# An antibody Fv against 12257_t:CDS:1 from Glomeromycetes

The binder covered a surface of 12257_t:CDS:1 where a helix bearing both hydrophobic and charged side chains lay beside largely polar loops. All structures and binding effects described here were computed, and none was measured experimentally.

Target sequence, possibly one domain of the protein: MPDIDLNFIIRGDGVDGIFTLSVDNGKSVEFLKNEIRTNQRNLNKFDLYKNFSQSNNALVSTLRNPVTPDERQGRLMVPQEKISEYFTVLDIHALRENPPYLPEDGEIGPINVIIYPSAE

Starting Fv: VH: QVQLVETGGGLVQPGGSLRLSCEASEITLSKNFMTWVRQAPGKGLEWVSLILRDDVYLLSDSLKGRFTVSRDNSKNTMNLEMNSLRAGDTAVYYCARDNGYFGREMDVWGQGTTVTVSS VL: AIQLTQSPSSLSASVGDRVTITCQATHDDFIPFNWYQQKPGKAPKLLIYDSSVLQTGVPSRFSGSGFGTTFTFTISSLQPEDIATYFCHQAPDDVRIFGPGTKVEIK

Co-folded model of the target and the binder:
Amino acid sequence: MPDIDLNFIIRGDGVDGIFTLSVDNGKSVEFLKNEIRTNQRNLNKFDLYKNFSQSNNALVSTLRNPVTPDERQGRLMVPQEKISEYFTVLDIHALRENPPYLPEDGEIGPINVIIYPSAE
Amino acid sequence: QVQLVETGGGLVQPGGSLRLSCEASEITLSKNFMTWVRQAPGKGLEWVSLILRDDVYLLSDSLKGRFTVSRDNSKNTMNLEMNSLRAGDTAVYYCARDNGYFGREMDVWGQGTTVTVSS
Amino acid sequence: AIQLTQSPSSLSASVGDRVTITCQATHDDFIPFNWYQQKPGKAPKLLIYDSSVLQTGVPSRFSGSGFGTTFTFTISSLQPEDIATYFCHQAPDDVRIFGPGTKVEIK
Repeated sequence: MPDIDLNFIIRGDGVDGIFTLSVDNGKSVEFLKNEIRTNQRNLNKFDLYKNFSQSNNALVSTLRNPVTPDERQGRLMVPQEKISEYFTVLDIHALRENPPYLPEDGEIGPINVIIYPSAE
Repeated sequence: QVQLVETGGGLVQPGGSLRLSCEASEITLSKNFMTWVRQAPGKGLEWVSLILRDDVYLLSDSLKGRFTVSRDNSKNTMNLEMNSLRAGDTAVYYCARDNGYFGREMDVWGQGTTVTVSS
Repeated sequence: AIQLTQSPSSLSASVGDRVTITCQATHDDFIPFNWYQQKPGKAPKLLIYDSSVLQTGVPSRFSGSGFGTTFTFTISSLQPEDIATYFCHQAPDDVRIFGPGTKVEIK
């Protein structure tokens, strides 16, 4: 039962690498990580961070050119917790009413989750 | 030009009630997230409440049980019902449009309405 | 719970001076900062959102920068019309939190 659509970016990808998954927010973050592995076959070990930045271009630029190489922005999504611990009432209402998204213009909504691949 | 205008402020005794209204022009309130923010004399800004597009509202924890928020779409207004008022509720009350999806900044503000709770 | 601090609480500077205000969150969730200007007797006005993006119509002498829990707001060349109190702001989860404000005056 899909509840919300989330936009993802892998650190290092450009805006053309943003992808969307429909998620049941009652599932765990670990479940979400497995869904990502199915969609993105080159990912094995990675962490998920909730993104709060609204500019996709600025975020992509920052992720490609961090001030320090190990910096991570956003809130770590802990695998044992439910997705709903990270996307609250306000987030869910905003995501379900995605009026700023205009698919015919090639615009995509803001990135919701940053994927940080682990070293190696 | 988008405008928000607050009304309903005034002098009220402790324990009293007051209803504030925020009327909008050039935007449809039912299609926006809207917020109430207050500012006590000489003090900073304090968030009061947020109303979502589907009339669900969030309220600062300290105000639960005393304040409620509603929307009247036929008048394009948002209302703040304040009950059991205390001296600490004395403030200028602002309504604002809240970008609940993209950064949660408040990009449009009204001029404010003053509530004074005094014996 | 997340709280915001601002420093300094007040400052006095000359026209043309560079002014810097710091806002700090108590937790390291890297939530973006917004900045508001409030002139005496007026409503707040949004200047900067998403930490560094100028709102439409805001002069380029205003800027925001930083990362993590510490953000700075800068007026590169203070003008007489910049006399105001400046507030930082974050919206973590379902709440909105303001810093205590910084009053800026001209010498």

Numbering is sequential along each chain. Binder residues are marked VH or VL, and unmarked residues belong to the target. Each step was compared with the parent sequence, the best design up to that point.

## The light-chain loops and CDR-H3

In step 1, VL D29W + VL P32F, both in CDR-L1, gave a poorer predicted binder. Tryptophan lay against F52 and R75, and phenylalanine added S53 to the proline's contact with F52. The aspartate's salt bridge to R75 was lost, however, and the added packing may not have compensated.

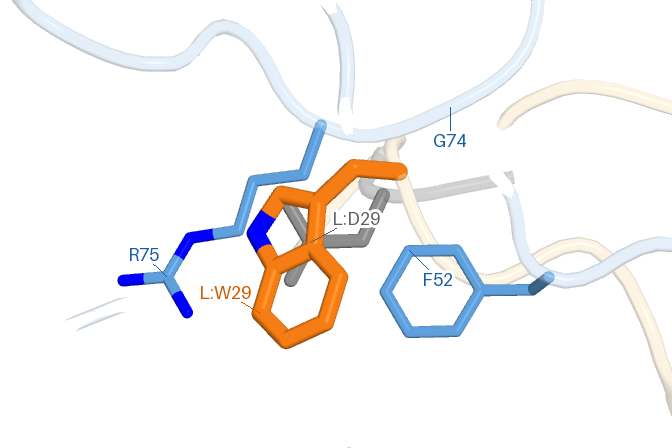
VL D29W near target F52, G74 and R75, with the old side chain gray, the new one orange and target residues blue. Here and below, any dashes link polar atoms that lie close in one sampled model; the text follows the consensus of the predictions, so the two can differ.

Step 2, VH G100D + VH R104Y in CDR-H3, left predicted binding essentially unchanged. The aspartate hydrogen-bonded to N98, where glycine had only grazed L90. Tyrosine exchanged the arginine's salt bridge with D91 for a hydrogen bond and removed a positive charge near K50. Gains and losses may have cancelled, and the parent was kept.

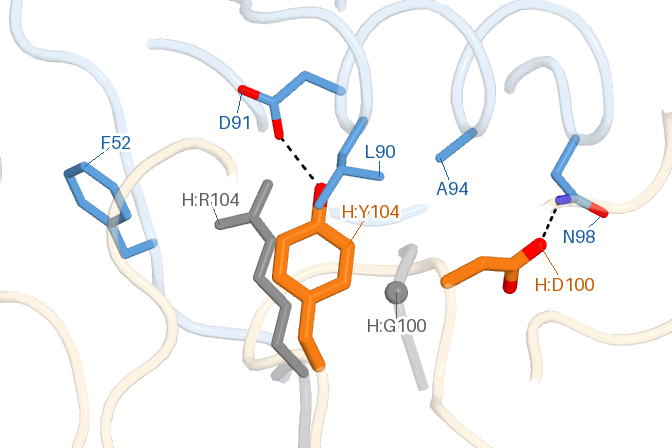
VH R104Y and VH G100D with target F52, L90, D91, A94 and N98.

With VL D50E + VL D94E in step 3, the modelled interface deteriorated. VL D50 (CDR-L2) had hydrogen-bonded to S53 and the backbone of Q54 and S55, and VL D94 (CDR-L3) to T88 and the L90 backbone. The variant could not be placed reliably. Since charge was conserved, side-chain length may have mattered.

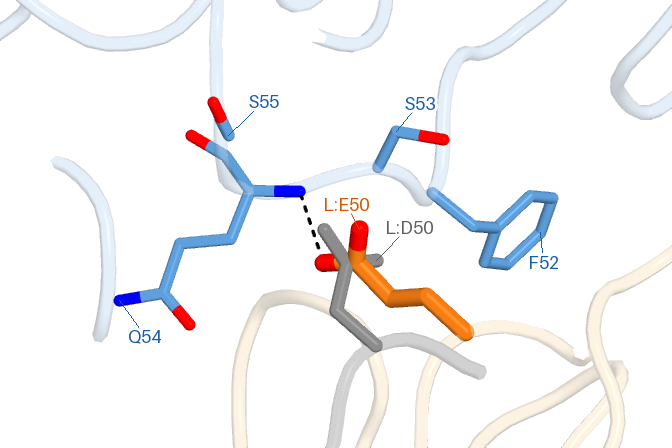
VL D50E with target F52, S53, Q54 and S55.

Step 4, VH R104Y + VL A91R, was predicted to bind better and became the parent sequence. Tyrosine now made no persistent contact, giving up the D91 salt bridge but also the like-charge pairing with K50. In CDR-L3, arginine reached Q54, whereas alanine had no stable partner. VL F30 gained a main-chain hydrogen bond with G74 and VL P32 met S53, suggesting a better-seated CDR-L1, although VL F67 left Q73.

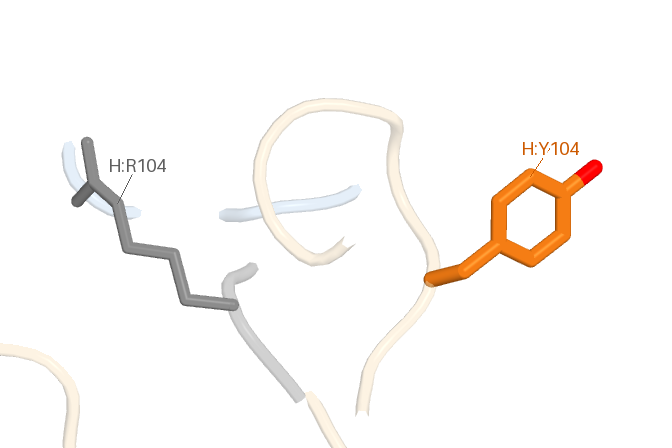
VH R104Y, with the old binder superimposed on the new pose and no target residue near enough to draw.

## Contacts around N98 and F52

VH R53A + VL I31A, in step 5, was strongly disfavored by the calculation. In the parent, VH R53 (CDR-H2) hydrogen-bonded to N98 and VL I31 (CDR-L1) rested against F52. Alanine offers neither a side-chain donor nor much hydrophobic surface, and no dependable binding mode emerged.

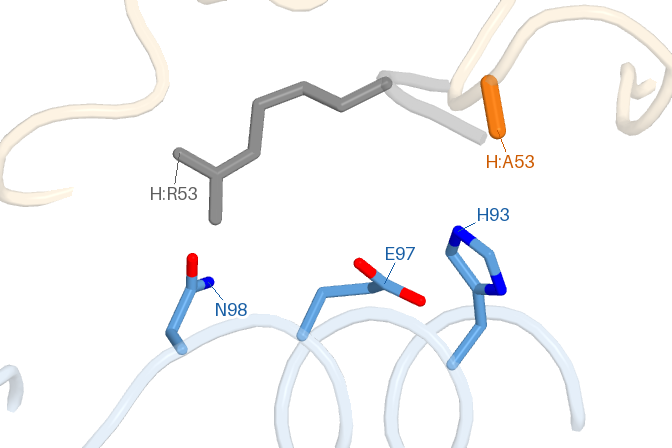
VH R53A, with the variant superimposed on the earlier design's pose, near target H93, E97 and N98.

Step 6 introduced VL I31Y + VL R91I and was predicted to destabilize the complex. Tyrosine preserved the F52 contact, but the shorter isoleucine at VL 91 did not hold Q54. Both CDR-L1 contacts gained in step 4 disappeared, which apparently outweighed new contacts from VH F102 to Q54, D91 and A94.

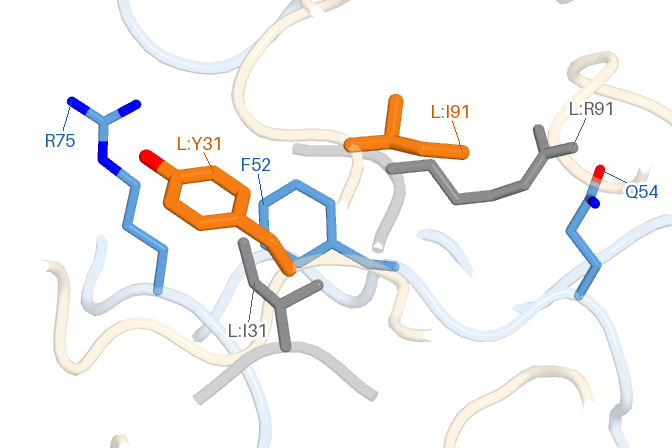
VL I31Y and VL R91I with target F52, Q54 and R75.

For VL P32Y + VL D94F in step 7, predicted binding was far worse, and the pose was too uncertain to interpret. Proline had fitted against F52 and S53, where a large ring might cause crowding. Phenylalanine could not accept the aspartate's hydrogen bonds from T88 and L90.

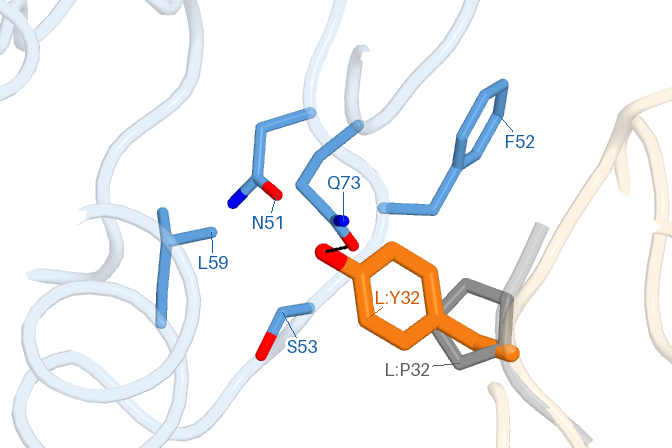
VL P32Y with target N51, F52, S53, L59 and Q73.

## The T88–E97 segment and its neighbours

In step 8, VL Y49F + VL D94N was disfavored by the calculation. Framework position VL 49 made only glancing contact near S55 with either ring. Asparagine merely brushed L90 and D91, without the aspartate's hydrogen bonds. This suggested that a carboxylate suited the T88 hydroxyl and L90 backbone better than a similarly sized amide.

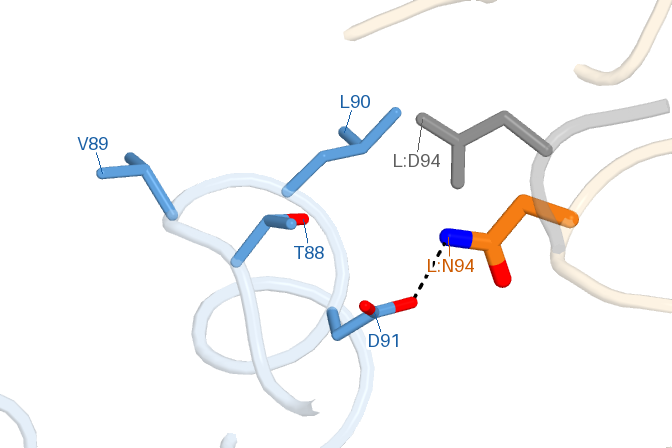
VL D94N with target T88, V89, L90 and D91.

Step 9, VH D54H + VL R91S, yielded a poorer predicted binder. In CDR-H2, histidine lay against E97, removing a like-charge pairing but forfeiting the aspartate's hydrogen bond to H93. Serine lost hold of Q54. As in step 6, VH F102 gained contacts while CDR-L1 lost its links to G74 and S53, consistent with a supporting role for VL R91.

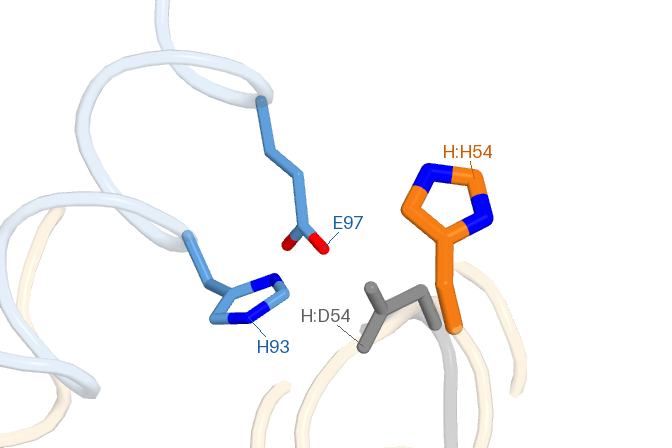
VH D54H with target H93 and E97.

The replacements of step 10, VL Y49R + VL D94E, were predicted to bind worse. Arginine formed a salt bridge with E104, but neighbouring VL D50 no longer packed against Q54. Glutamate kept the T88 hydrogen bond and touched L90 without bonding to its backbone. The new ion pair apparently did not offset these losses.

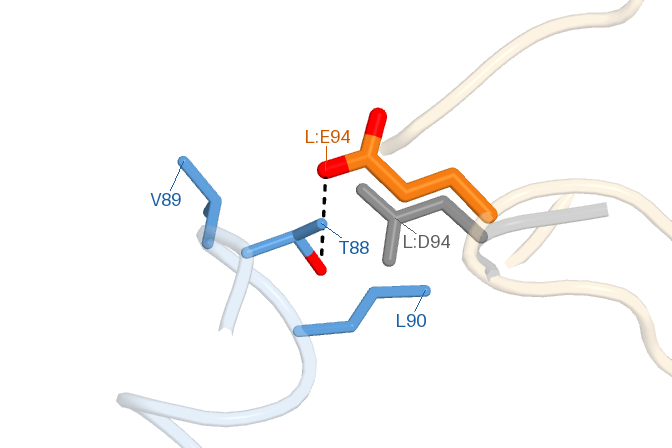
VL D94E with target T88, V89 and L90.

VL D29Q + VL D94E, in step 11, caused the modelled interface to deteriorate sharply. Here glutamate hydrogen-bonded to T88 and to the backbone of V89 and L90, so its contacts did not explain the decline. Neutral glutamine still touched R75 but lacked the salt bridge, a plausible cause that echoed step 1.

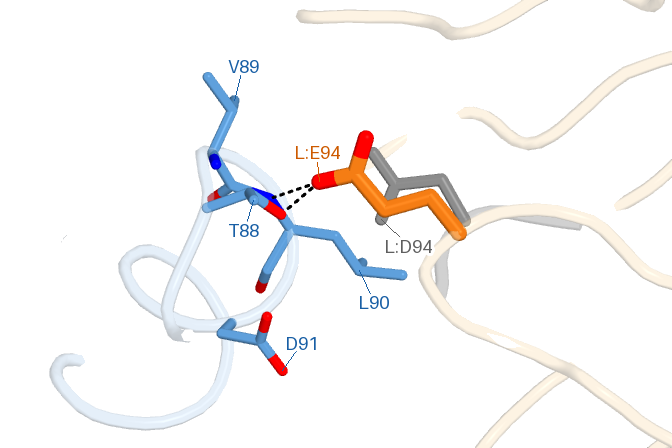
VL D94E with target T88, V89, L90 and D91.

## The F52–S55 loop and the adjacent helix

Step 12 combined VH F102W + VL F30G and was predicted to destabilize the complex. In CDR-H3, tryptophan contacted F52 and N112, whereas phenylalanine had met N98. Glycine gave up the Q73 packing and the G74 hydrogen bond, and adjacent VL D29 lost R75. A more flexible, displaced CDR-L1 could account for this.

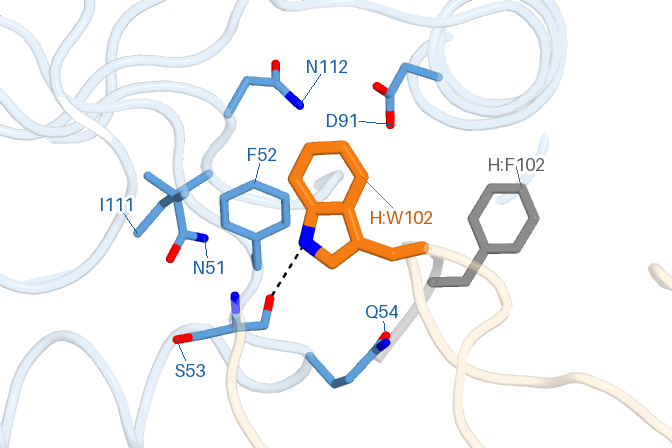
VH F102W, with the old binder superimposed on the new pose, near target N51, F52, S53, Q54, D91, I111 and N112.

In step 13, VL D50Y + VL R91K was a much poorer predicted binder, and no reliable pose was found. Both original residues had contacted Q54. A bulky tyrosine was unlikely to reproduce the aspartate's hydrogen bonds to the loop backbone, and whether lysine alone could stand in for arginine remained unknown.

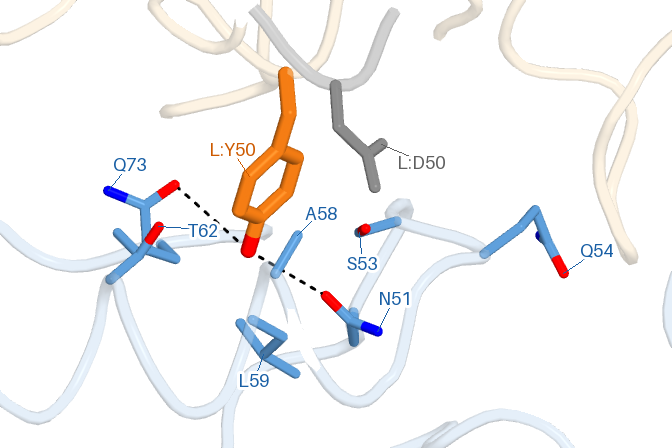
VL D50Y with target N51, S53, Q54, A58, L59, T62 and Q73.

With VH F33W + VH G100N in step 14, the modelled interface improved, and both replacements were retained. In CDR-H1, tryptophan kept the phenylalanine's contacts with L90 and A94, extended to H93 and E97, and hydrogen-bonded to E97. Asparagine made no lasting contact, where glycine had skimmed Q54. The larger ring and its NH donor were the likelier source of the gain, though neither replacement was tested alone.

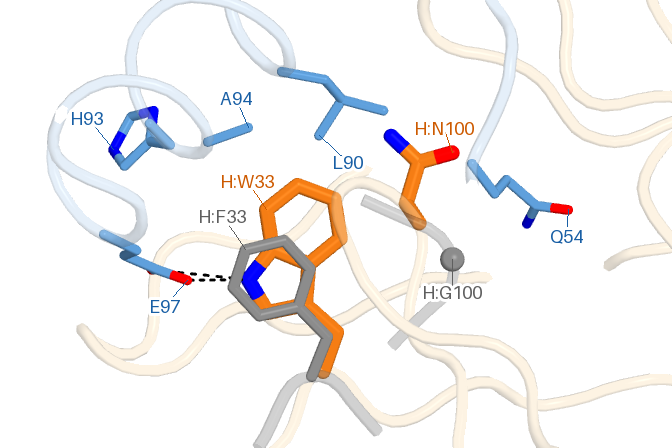
VH F33W and VH G100N with target Q54, L90, H93, A94 and E97.

## The interface as a whole

The best design carried VH F33W + VH G100N + VH R104Y + VL A91R. It was predicted to bind far better than the starting Fv, with moderate confidence in the modelled interface.

Final Fv: VH: QVQLVETGGGLVQPGGSLRLSCEASEITLSKNWMTWVRQAPGKGLEWVSLILRDDVYLLSDSLKGRFTVSRDNSKNTMNLEMNSLRAGDTAVYYCARDNNYFGYEMDVWGQGTTVTVSS VL: AIQLTQSPSSLSASVGDRVTITCQATHDDFIPFNWYQQKPGKAPKLLIYDSSVLQTGVPSRFSGSGFGTTFTFTISSLQPEDIATYFCHQRPDDVRIFGPGTKVEIK

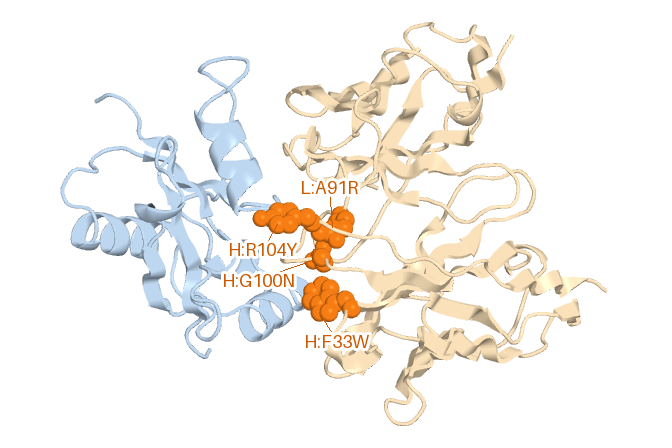
The final complex, with the target pale blue, the binder pale orange and side chains differing from the start as orange spheres.

Because replacements came in pairs, preferences at single positions remained inferences. On the helix, the predictions favored a large aromatic donor at VH 33 and aliphatic side chains at VH 50, 52, 56 and 58 covering L90 and H93. Alongside these, VH R53 paired with E97 and VH D54 bonded to H93.

On the loops, they favored aspartates at VL 29 for R75, at VL 50 for S53–S55, and at VL 94 for T88 and the L90 backbone. VL D93 also paired with R75, while VL F30, VL I31 and VL P32 supplied nonpolar packing around Q73 and F52. The combination of VL R91 and VH Y104 was favored, although neither showed a steady target contact in the final model.

The calculations argued against neutralizing, lengthening or enlarging the aspartates at VL 29, 50 and 94, placing aromatic rings at VL 32, or shortening VH R53, VL F30, VL I31 or VL R91.